Substitutions in a minibinder for archaeal ubiquitin-fold modifier-conjugating enzyme 1

Target sequence: MRTEDDLFYFLQCATVASPRDDDWLFRVKEEKYALEKFSEYLRFLEGNEWFTLGPIDERATRWKGVVNGWGYEFDMEMVLKDAYPTTPPAVRIPELMKYTDRKLDDSVLGLRICDMHMEQNFWWDEHSGIALYLKREVSYWVQSVIESMKEKGWI

Starting binder, 63 residues: SESLIEQIRAVLVRFSEIFRRWVRRQADESIFDDDEDDEDHIEANALAQELFALLKELREEQQ

Modelled complex:
Amino acid sequence: MRTEDDLFYFLQCATVASPRDDDWLFRVKEEKYALEKFSEYLRFLEGNEWFTLGPIDERATRWKGVVNGWGYEFDMEMVLKDAYPTTPPAVRIPELMKYTDRKLDDSVLGLRICDMHMEQNFWWDEHSGIALYLKREVSYWVQSVIESMKEKGWI
Amino acid sequence: SESLIEQIRAVLVRFSEIFRRWVRRQADESIFDDDEDDEDHIEANALAQELFALLKELREEQQ
């Protein structure tokens, strides 16, 4: 299936900086801007602004929000670890994790893409950012879990 | 269309140039400041809206 992922380069970040680096706050500004534009994109072109997400600490290494789309609402948590952005964000949606053997924070999809594809075919690089991760990984994982729950009559 | 994809890529290039300049000009302590009056911030937002319109056209064309 052809995707529009190449056309979403506007979600990328130019600054490569980890939480302990001097330039970290430039990276945070880029991340917040990309998230704002992704939300606008979802609202105007998809009709489904399915998330909110914002920092809860001064250094913006811990973020909280909600997944609120597809007719359901779940809490979402994110941590930007010391190796970020060399490694992708650690995203957790605890309420959905109870209903799947695939875990987003240690999922074969997320971890396989990070761990196995970092060597050769990993799509993630240090310019990718939170918004692109939400688009390419979290959205599909959430939809998959919701579909499975509907098929099983749990929701 | 190939022309529409070319327009999108041109907007993306311009967006990257403006956005990078805007971010690098900001003071570290001002990551939460309101930048509504900054010329580069305004232009980046306008380019994002142009991009959204082009992406909509591309999606409609592919249906």

The site was a mostly helical face of the target, where Leu7, Phe10, Phe26, Tyr33, Tyr41 and Leu45 offered nonpolar surface among charged residues such as Asp23, Lys29, Lys37 and Glu40. The binder met it with two helices and the loop between them. All structures and binding effects here came from computation rather than experiment. Each mutant was made from and compared with the current lead, initially the starting binder.

Asp35Ser with Phe52Tyr was strongly disfavored by the calculation. The binder's loop residue Asp35 had only grazed target Lys29, whereas Phe52, in the second helix, had nestled among target Phe10, Glu40, Tyr41 and Leu45. A hydroxyl may be hard to bury there, though the mutant had no reliable pose to check.

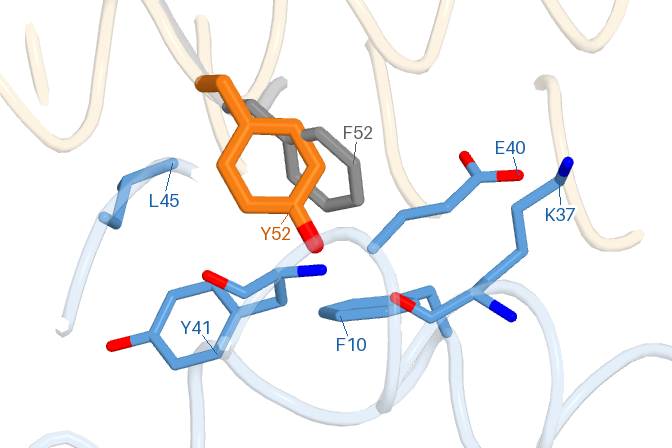
Phe52Tyr overlaid on the lead's pose, old side chain gray and new orange, with target Phe10, Tyr41 and Leu45 in blue. Each close-up shows one of several predicted models, with close polar atoms joined by dashes; only those that persist from model to model count as bonds in the text.

Val23Ala, Phe52Asn and Arg59Ser greatly reduced predicted binding and left the binder's placement uncertain. Val23, in the first helix, had touched target Phe26 and Glu30. Arg59, late in the second, had hydrogen-bonded to the target's Leu45 backbone and paired with Glu46. Smaller side chains probably fell short at both spots, and asparagine was a poor substitute for a ring.

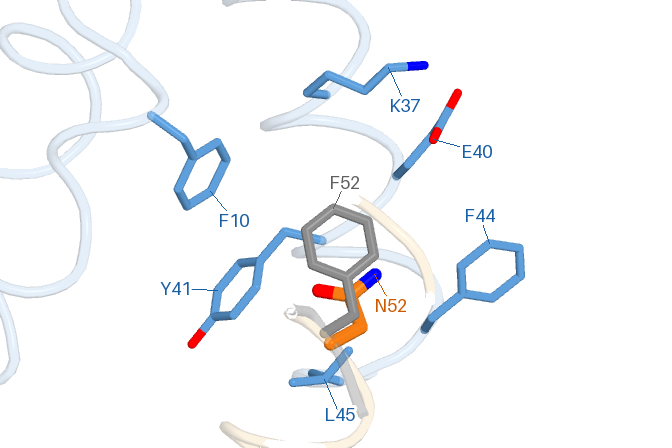
Phe52Asn overlaid on the lead's pose, near target Phe10, Tyr41 and Leu45.

With Gln26Glu, Ile31Gln and Leu51Phe, the modelled interaction got much weaker and no dependable pose emerged. Gln26 had rested against target Lys29, the loop's Ile31 against Leu25 and Val28, and the second helix's Leu51 against Phe10. A polar amide at 31 plausibly spoiled a hydrophobic contact.

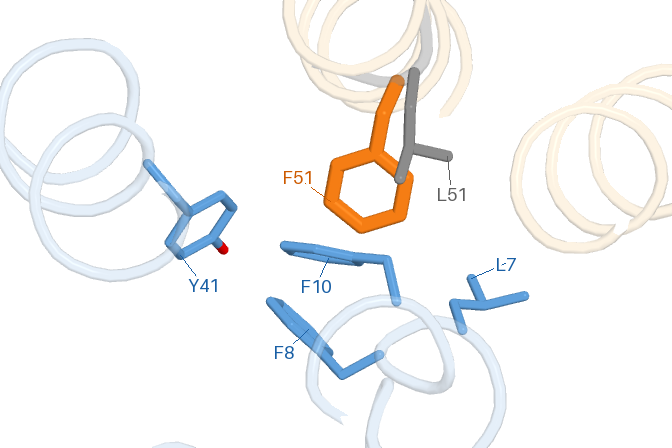
Leu51Phe overlaid on the lead's pose, near target Leu7, Phe10 and Tyr41.

Phe19Ala, Arg20Phe and Glu29Val improved predicted binding greatly, and this mutant became the current lead. In the first helix, Ala19 kept the contact with target Tyr33 but gave up Glu30, while Phe20 lay on target Ala14 as arginine had. Loop position 29 had no lasting contact in either form. Binder Val23 now reached target Lys29, and Ala44 reached Tyr33. Less bulk at 19 may have let the helices settle closer, and a ring may suit alanine's methyl group better than a charge, but neither effect was isolated.

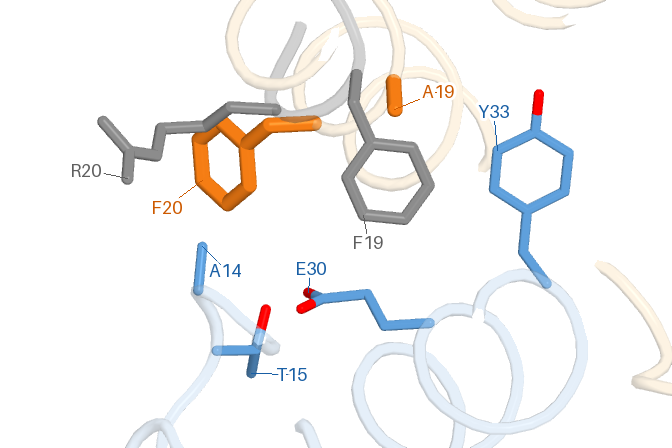
Arg20Phe and Phe19Ala with target Ala14, Thr15, Glu30 and Tyr33.

Arg24His, Phe32Leu and Phe52Arg scored far below the lead, without a credible bound arrangement. Arg24, in the first helix, had formed a hydrogen bond to target Thr15 and a salt bridge with Asp23, which the shorter, mostly neutral histidine was unlikely to preserve. The loop's Phe32 had covered target Pro55, and arginine at 52 would bring charge into a largely nonpolar pocket.

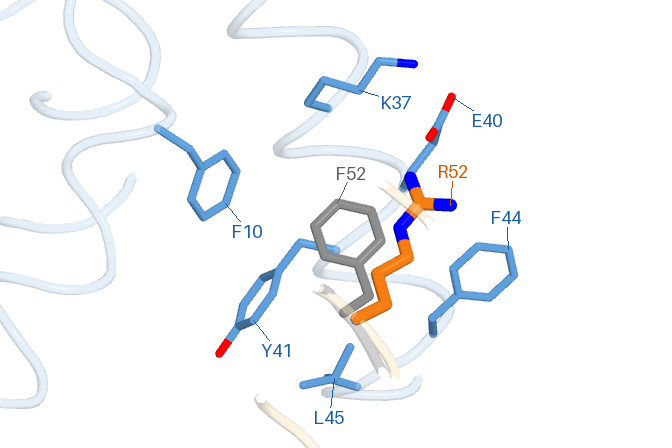
Phe52Arg overlaid on the lead's pose, near target Phe10, Tyr41 and Phe44.

The calculation favored Leu12Ile with Asn45Glu, and both were carried forward. Ile12, in the first helix, retained target Leu7 and Phe10 and added Tyr9. Glu45, in the second, still hydrogen-bonded to target Tyr33, though no longer through the backbone, and turned a hydrogen bond with Lys37 into a salt bridge. These gains apparently outweighed the nearby negative charges of target Glu36 and Glu40 and the loss of binder Gln49's hydrogen bond to Glu40.

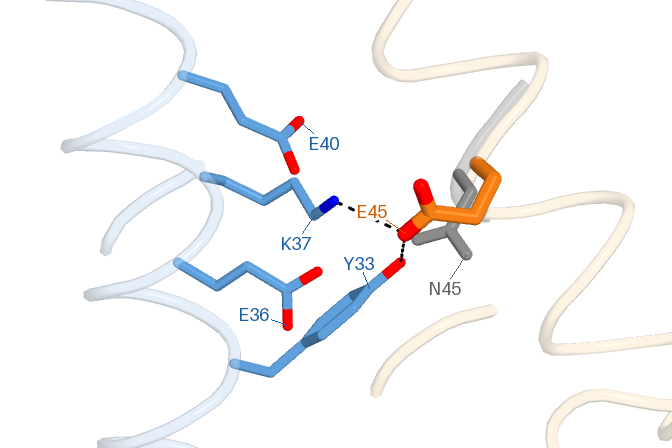
Asn45Glu with target Tyr33, Glu36, Lys37 and Glu40.

Predicted binding fell steeply with Phe20Glu, Ile31Ala and Leu51Ile, and the pose became unreliable. The original side chains had met target Ala14, Val28 and Phe10, respectively. Adding charge to the first contact, shortening the second and reshaping the third could each have loosened the packing.

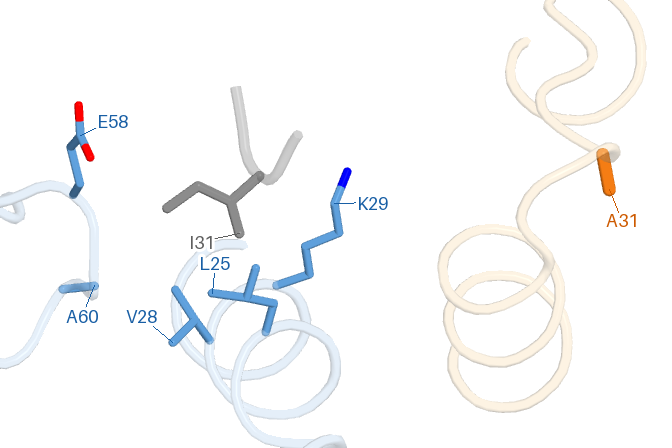
Ile31Ala overlaid on the lead's pose, near target Leu25, Val28 and Ala60.

Arg9Phe with Arg24Phe was heavily disfavored by the calculation, which could not place the binder with confidence. These first-helix arginines had paired with target Asp6 and Asp23. Phenylalanine could supply neither salt bridge, nor the hydrogen bond to target Thr15.

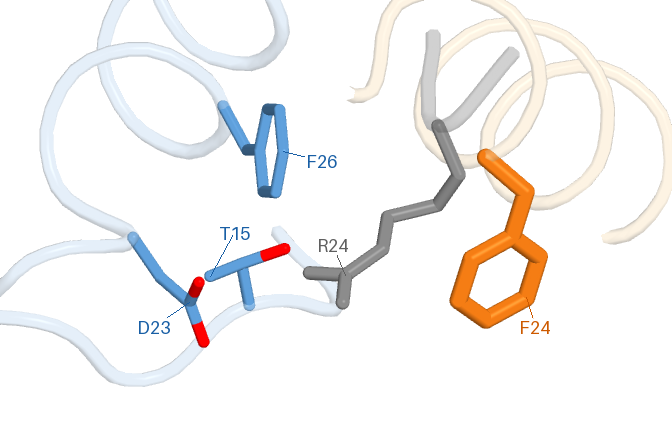
Arg24Phe with target Thr15, Asp23 and Phe26.

Ile12Ala, Val23Ile and Gln49Arg left predicted binding about unchanged, so the lead stood. Ala12 kept only target Tyr9, although binder Arg9 and Val13 picked up packing nearby, perhaps compensating. Ile23 touched target Phe26, Lys29 and Glu30 just as valine had. Gln49 had been marginal, and arginine found no steady partner there.

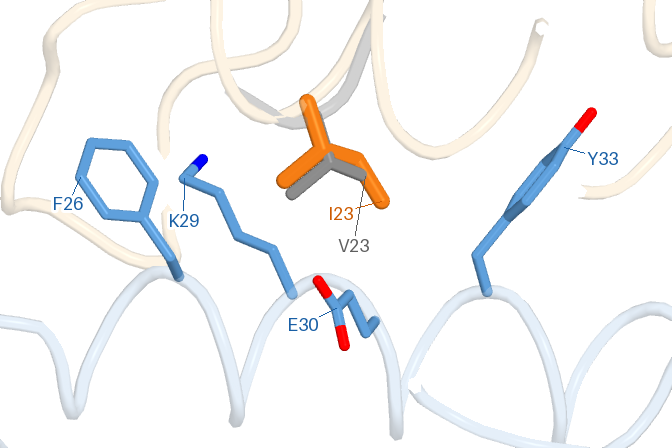
Val23Ile with target Phe26, Lys29, Glu30 and Tyr33.

Arg24Phe, Phe52Glu and Leu55Trp made the modelled interaction far weaker, with no trustworthy pose. Besides removing the salt bridge to target Asp23, they would put a carboxylate in the pocket beside target Glu40. Tryptophan may also have crowded target Leu7 and Tyr41, where the second helix's Leu55 had fitted.

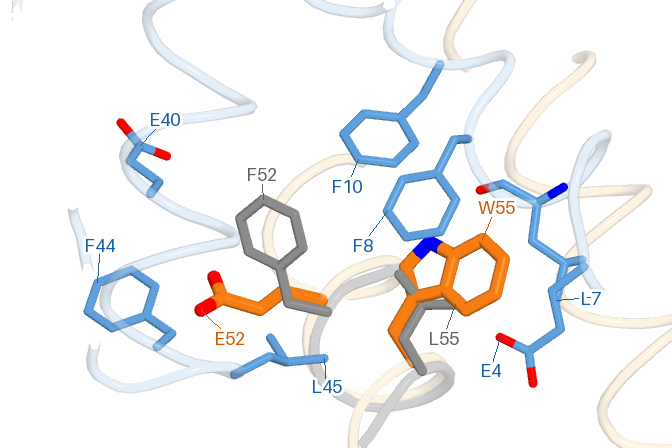
Leu55Trp and Phe52Glu overlaid on the lead's pose, near target Leu7, Phe10 and Glu40.

Ala27Lys, Leu51Phe and Arg59Leu scored level with the lead and were not kept. Lys27, in the loop, gained target Phe26, and Phe51 spread from Phe10 onto Asp6 and Leu7, while binder Ile12 and Leu55 lost Leu7. Leu59 traded arginine's polar contacts for packing on target Thr3. Phe51 could thus be accommodated, which cast suspicion on its earlier companions, Gln26Glu and Ile31Gln.

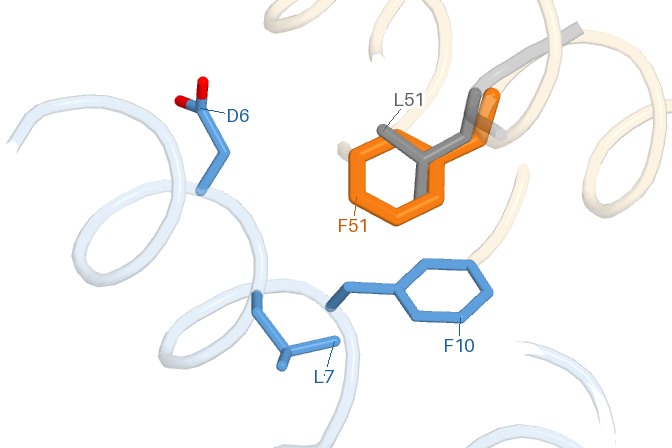
Leu51Phe with target Asp6, Leu7 and Phe10.

Phe20Met, Arg24Lys and Leu51Glu sharply reduced predicted binding, leaving no convincing pose. Lysine kept the charge at 24 but may not have bridged target Thr15 and Asp23 as arginine did. Methionine removed the ring from target Ala14, and glutamate would set a charge against Phe10.

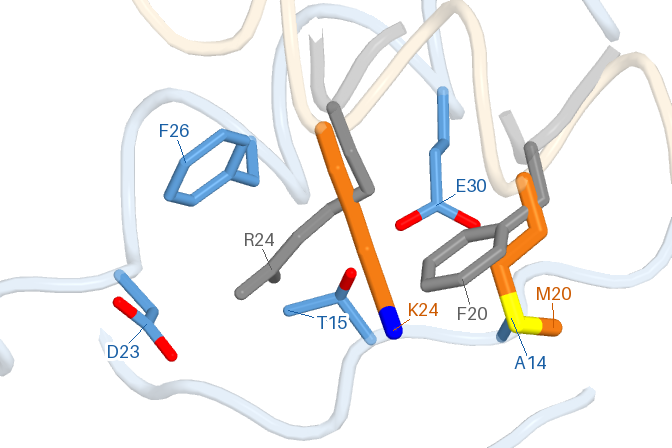
Phe20Met and Arg24Lys overlaid on the lead's pose, near target Ala14, Thr15 and Asp23.

Phe15Trp with Gln49Phe scored far below the lead, and its placement was unresolved. Gln49 had only brushed target Glu40 and Phe44, but Phe15, in the first helix, had packed against both Phe10 and Tyr33. That space may have been too tight for an indole.

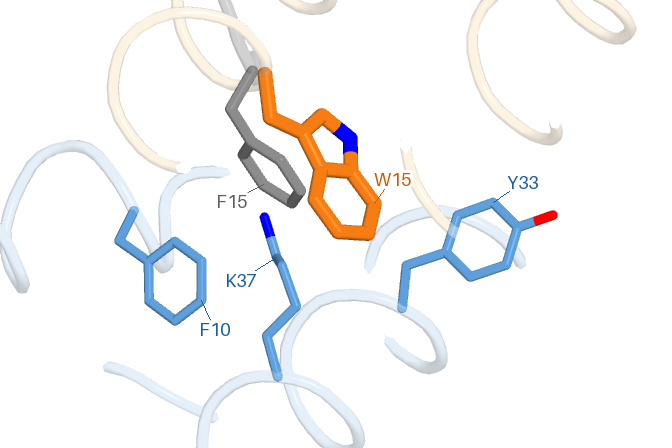
Phe15Trp with target Phe10, Tyr33 and Lys37.

With Val23Ile, Glu36Arg and Lys56Arg, the modelled interaction got stronger, and the mutant took over as the current lead. The binder's loop residue 36, previously unengaged, formed a salt bridge with the target's own Glu36. In the second helix, Lys56 had skimmed target Leu45, whereas Arg56 hydrogen-bonded to the Phe44 backbone. Binder Phe20 also gained target Cys13 and Glu30, and Phe32 regained Pro55. Ile23 kept valine's partners and had appeared earlier in a neutral mutant, so the arginines seemed the likelier contributors.

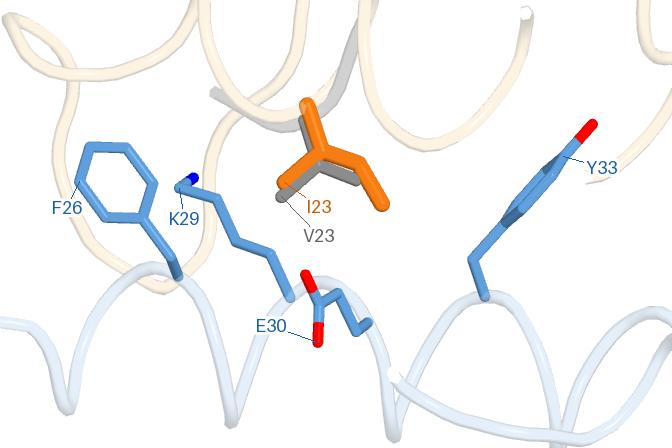
Val23Ile with target Phe26, Lys29, Glu30 and Tyr33.

Ala48Gln with Leu58Tyr greatly reduced predicted binding. Both second-helix positions had been at the fringe of the interface. Gln48 now hydrogen-bonded to target Lys37 and Glu40, and Tyr58 packed on Leu7, while binder Phe32 slipped off Pro55. These contacts did not explain so large a drop.

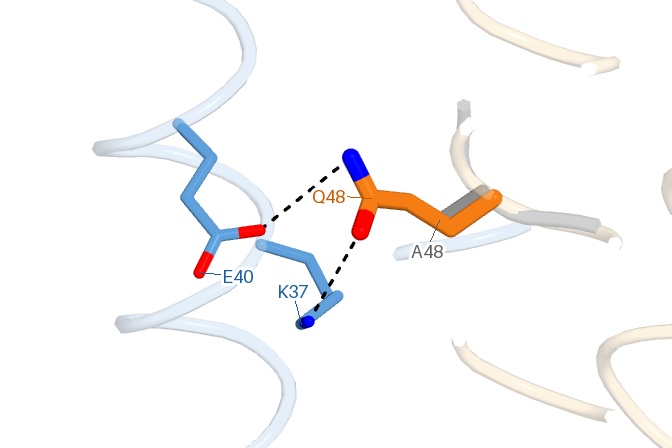
Ala48Gln with target Lys37 and Glu40.

The calculation strongly disfavored Ile23Glu with Arg56Trp and settled on no firm pose. Glutamate would replace nonpolar packing on target Phe26 with a negative charge beside Glu30. Tryptophan probably could not reproduce arginine's hydrogen bond to the target backbone.

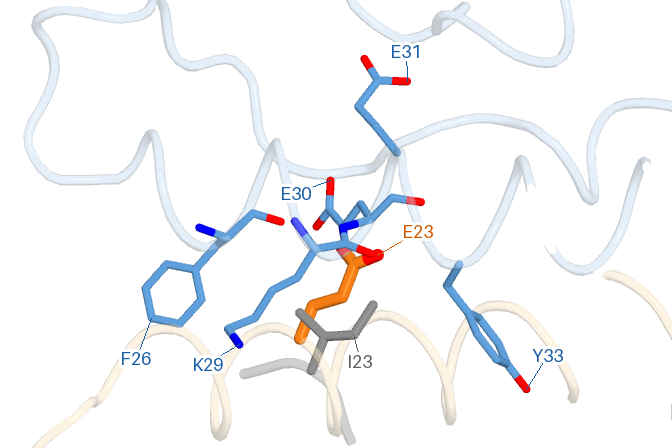
Ile23Glu overlaid on the lead's pose, near target Phe26, Lys29 and Glu30.

Phe20Tyr, Ile31Leu and Leu58Phe scored far below the lead, with the binding mode in doubt. Phe20 had lain over target Cys13, Ala14 and Glu30, Ile31 had fitted against Leu25, Val28 and Ala60, and Leu58 had hardly reached Leu7. The contacts gave no clear reason for such modest substitutions to cost so much, though shape may have mattered.

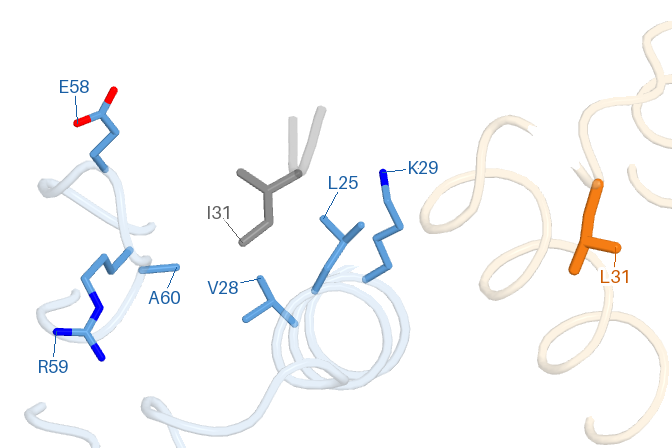
Ile31Leu overlaid on the lead's pose, near target Leu25, Val28 and Ala60.

For Phe15Tyr with Phe52Gly, the modelled interaction got much weaker and lacked a well-defined pose. Both original rings had packed on target Phe10. Glycine would empty the pocket at 52 and could destabilize the helix, while tyrosine added a hydroxyl in an apparently snug space.

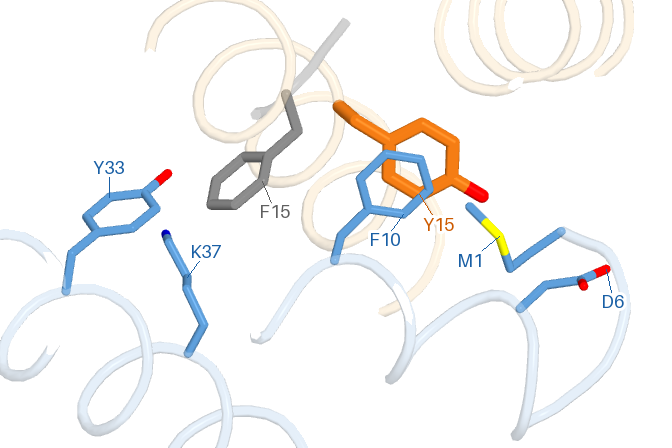
Phe15Tyr with target Phe10, Tyr33 and Lys37.

Phe15Tyr, Phe52Met and Leu58Lys cut predicted binding severely, again without an assured pose. Methionine was nonpolar but lacked the flat ring that had met target Phe10, Tyr41 and Phe44. The hydroxyl at 15, or the new charge near target Leu7, could equally have been responsible.

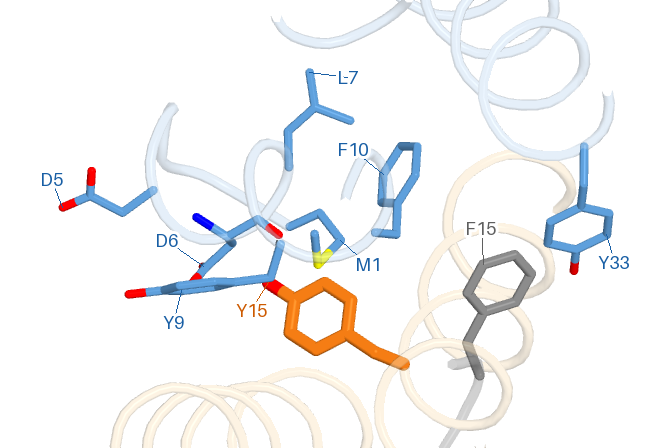
Phe15Tyr with target Tyr9, Phe10 and Tyr33.

The best design overall carried Leu12Ile, Phe19Ala, Arg20Phe, Val23Ile, Glu29Val, Glu36Arg, Asn45Glu and Lys56Arg. Its predicted binding was far above that of the start, and its interface was confidently modelled.

Final binder: SESLIEQIRAVIVRFSEIAFRWIRRQADVSIFDDDRDDEDHIEAEALAQELFALLRELREEQQ

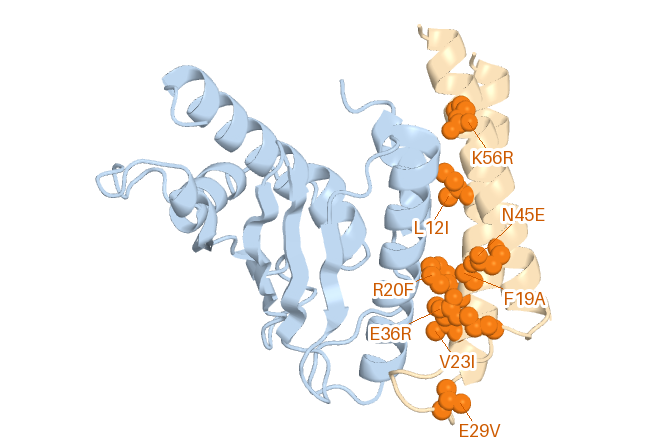
The final complex, target pale blue and binder pale orange, with side chains that differ from the start as orange spheres.

For this target, the predictions favored a nonpolar core: binder Phe15 against target Phe10 and Tyr33, Phe52 among Phe10, Tyr41, Phe44 and Leu45, and Leu55 beside Leu7. They also favored binder Ala19 paired with Phe20, valine or isoleucine at 23 over target Phe26, and Ile31 against target Leu25 and Val28. Around these, they preferred complementary polar groups, with binder Arg9, Arg24 and Arg36 facing target Asp6, Asp23 and Glu36, Glu45 facing Lys37, and Arg56 reaching the backbone. Binder positions 12, 27, 49 and 59 allowed some change, and 51 accepted leucine or phenylalanine.

The predictions argued against replacing binder Phe15, Phe20, Arg24, Ile31 or Phe52, even conservatively, against burying acids in the nonpolar contacts, and against enlarging positions 48 and 58 together. Because every mutant combined substitutions, these preferences remained inferences about individual positions.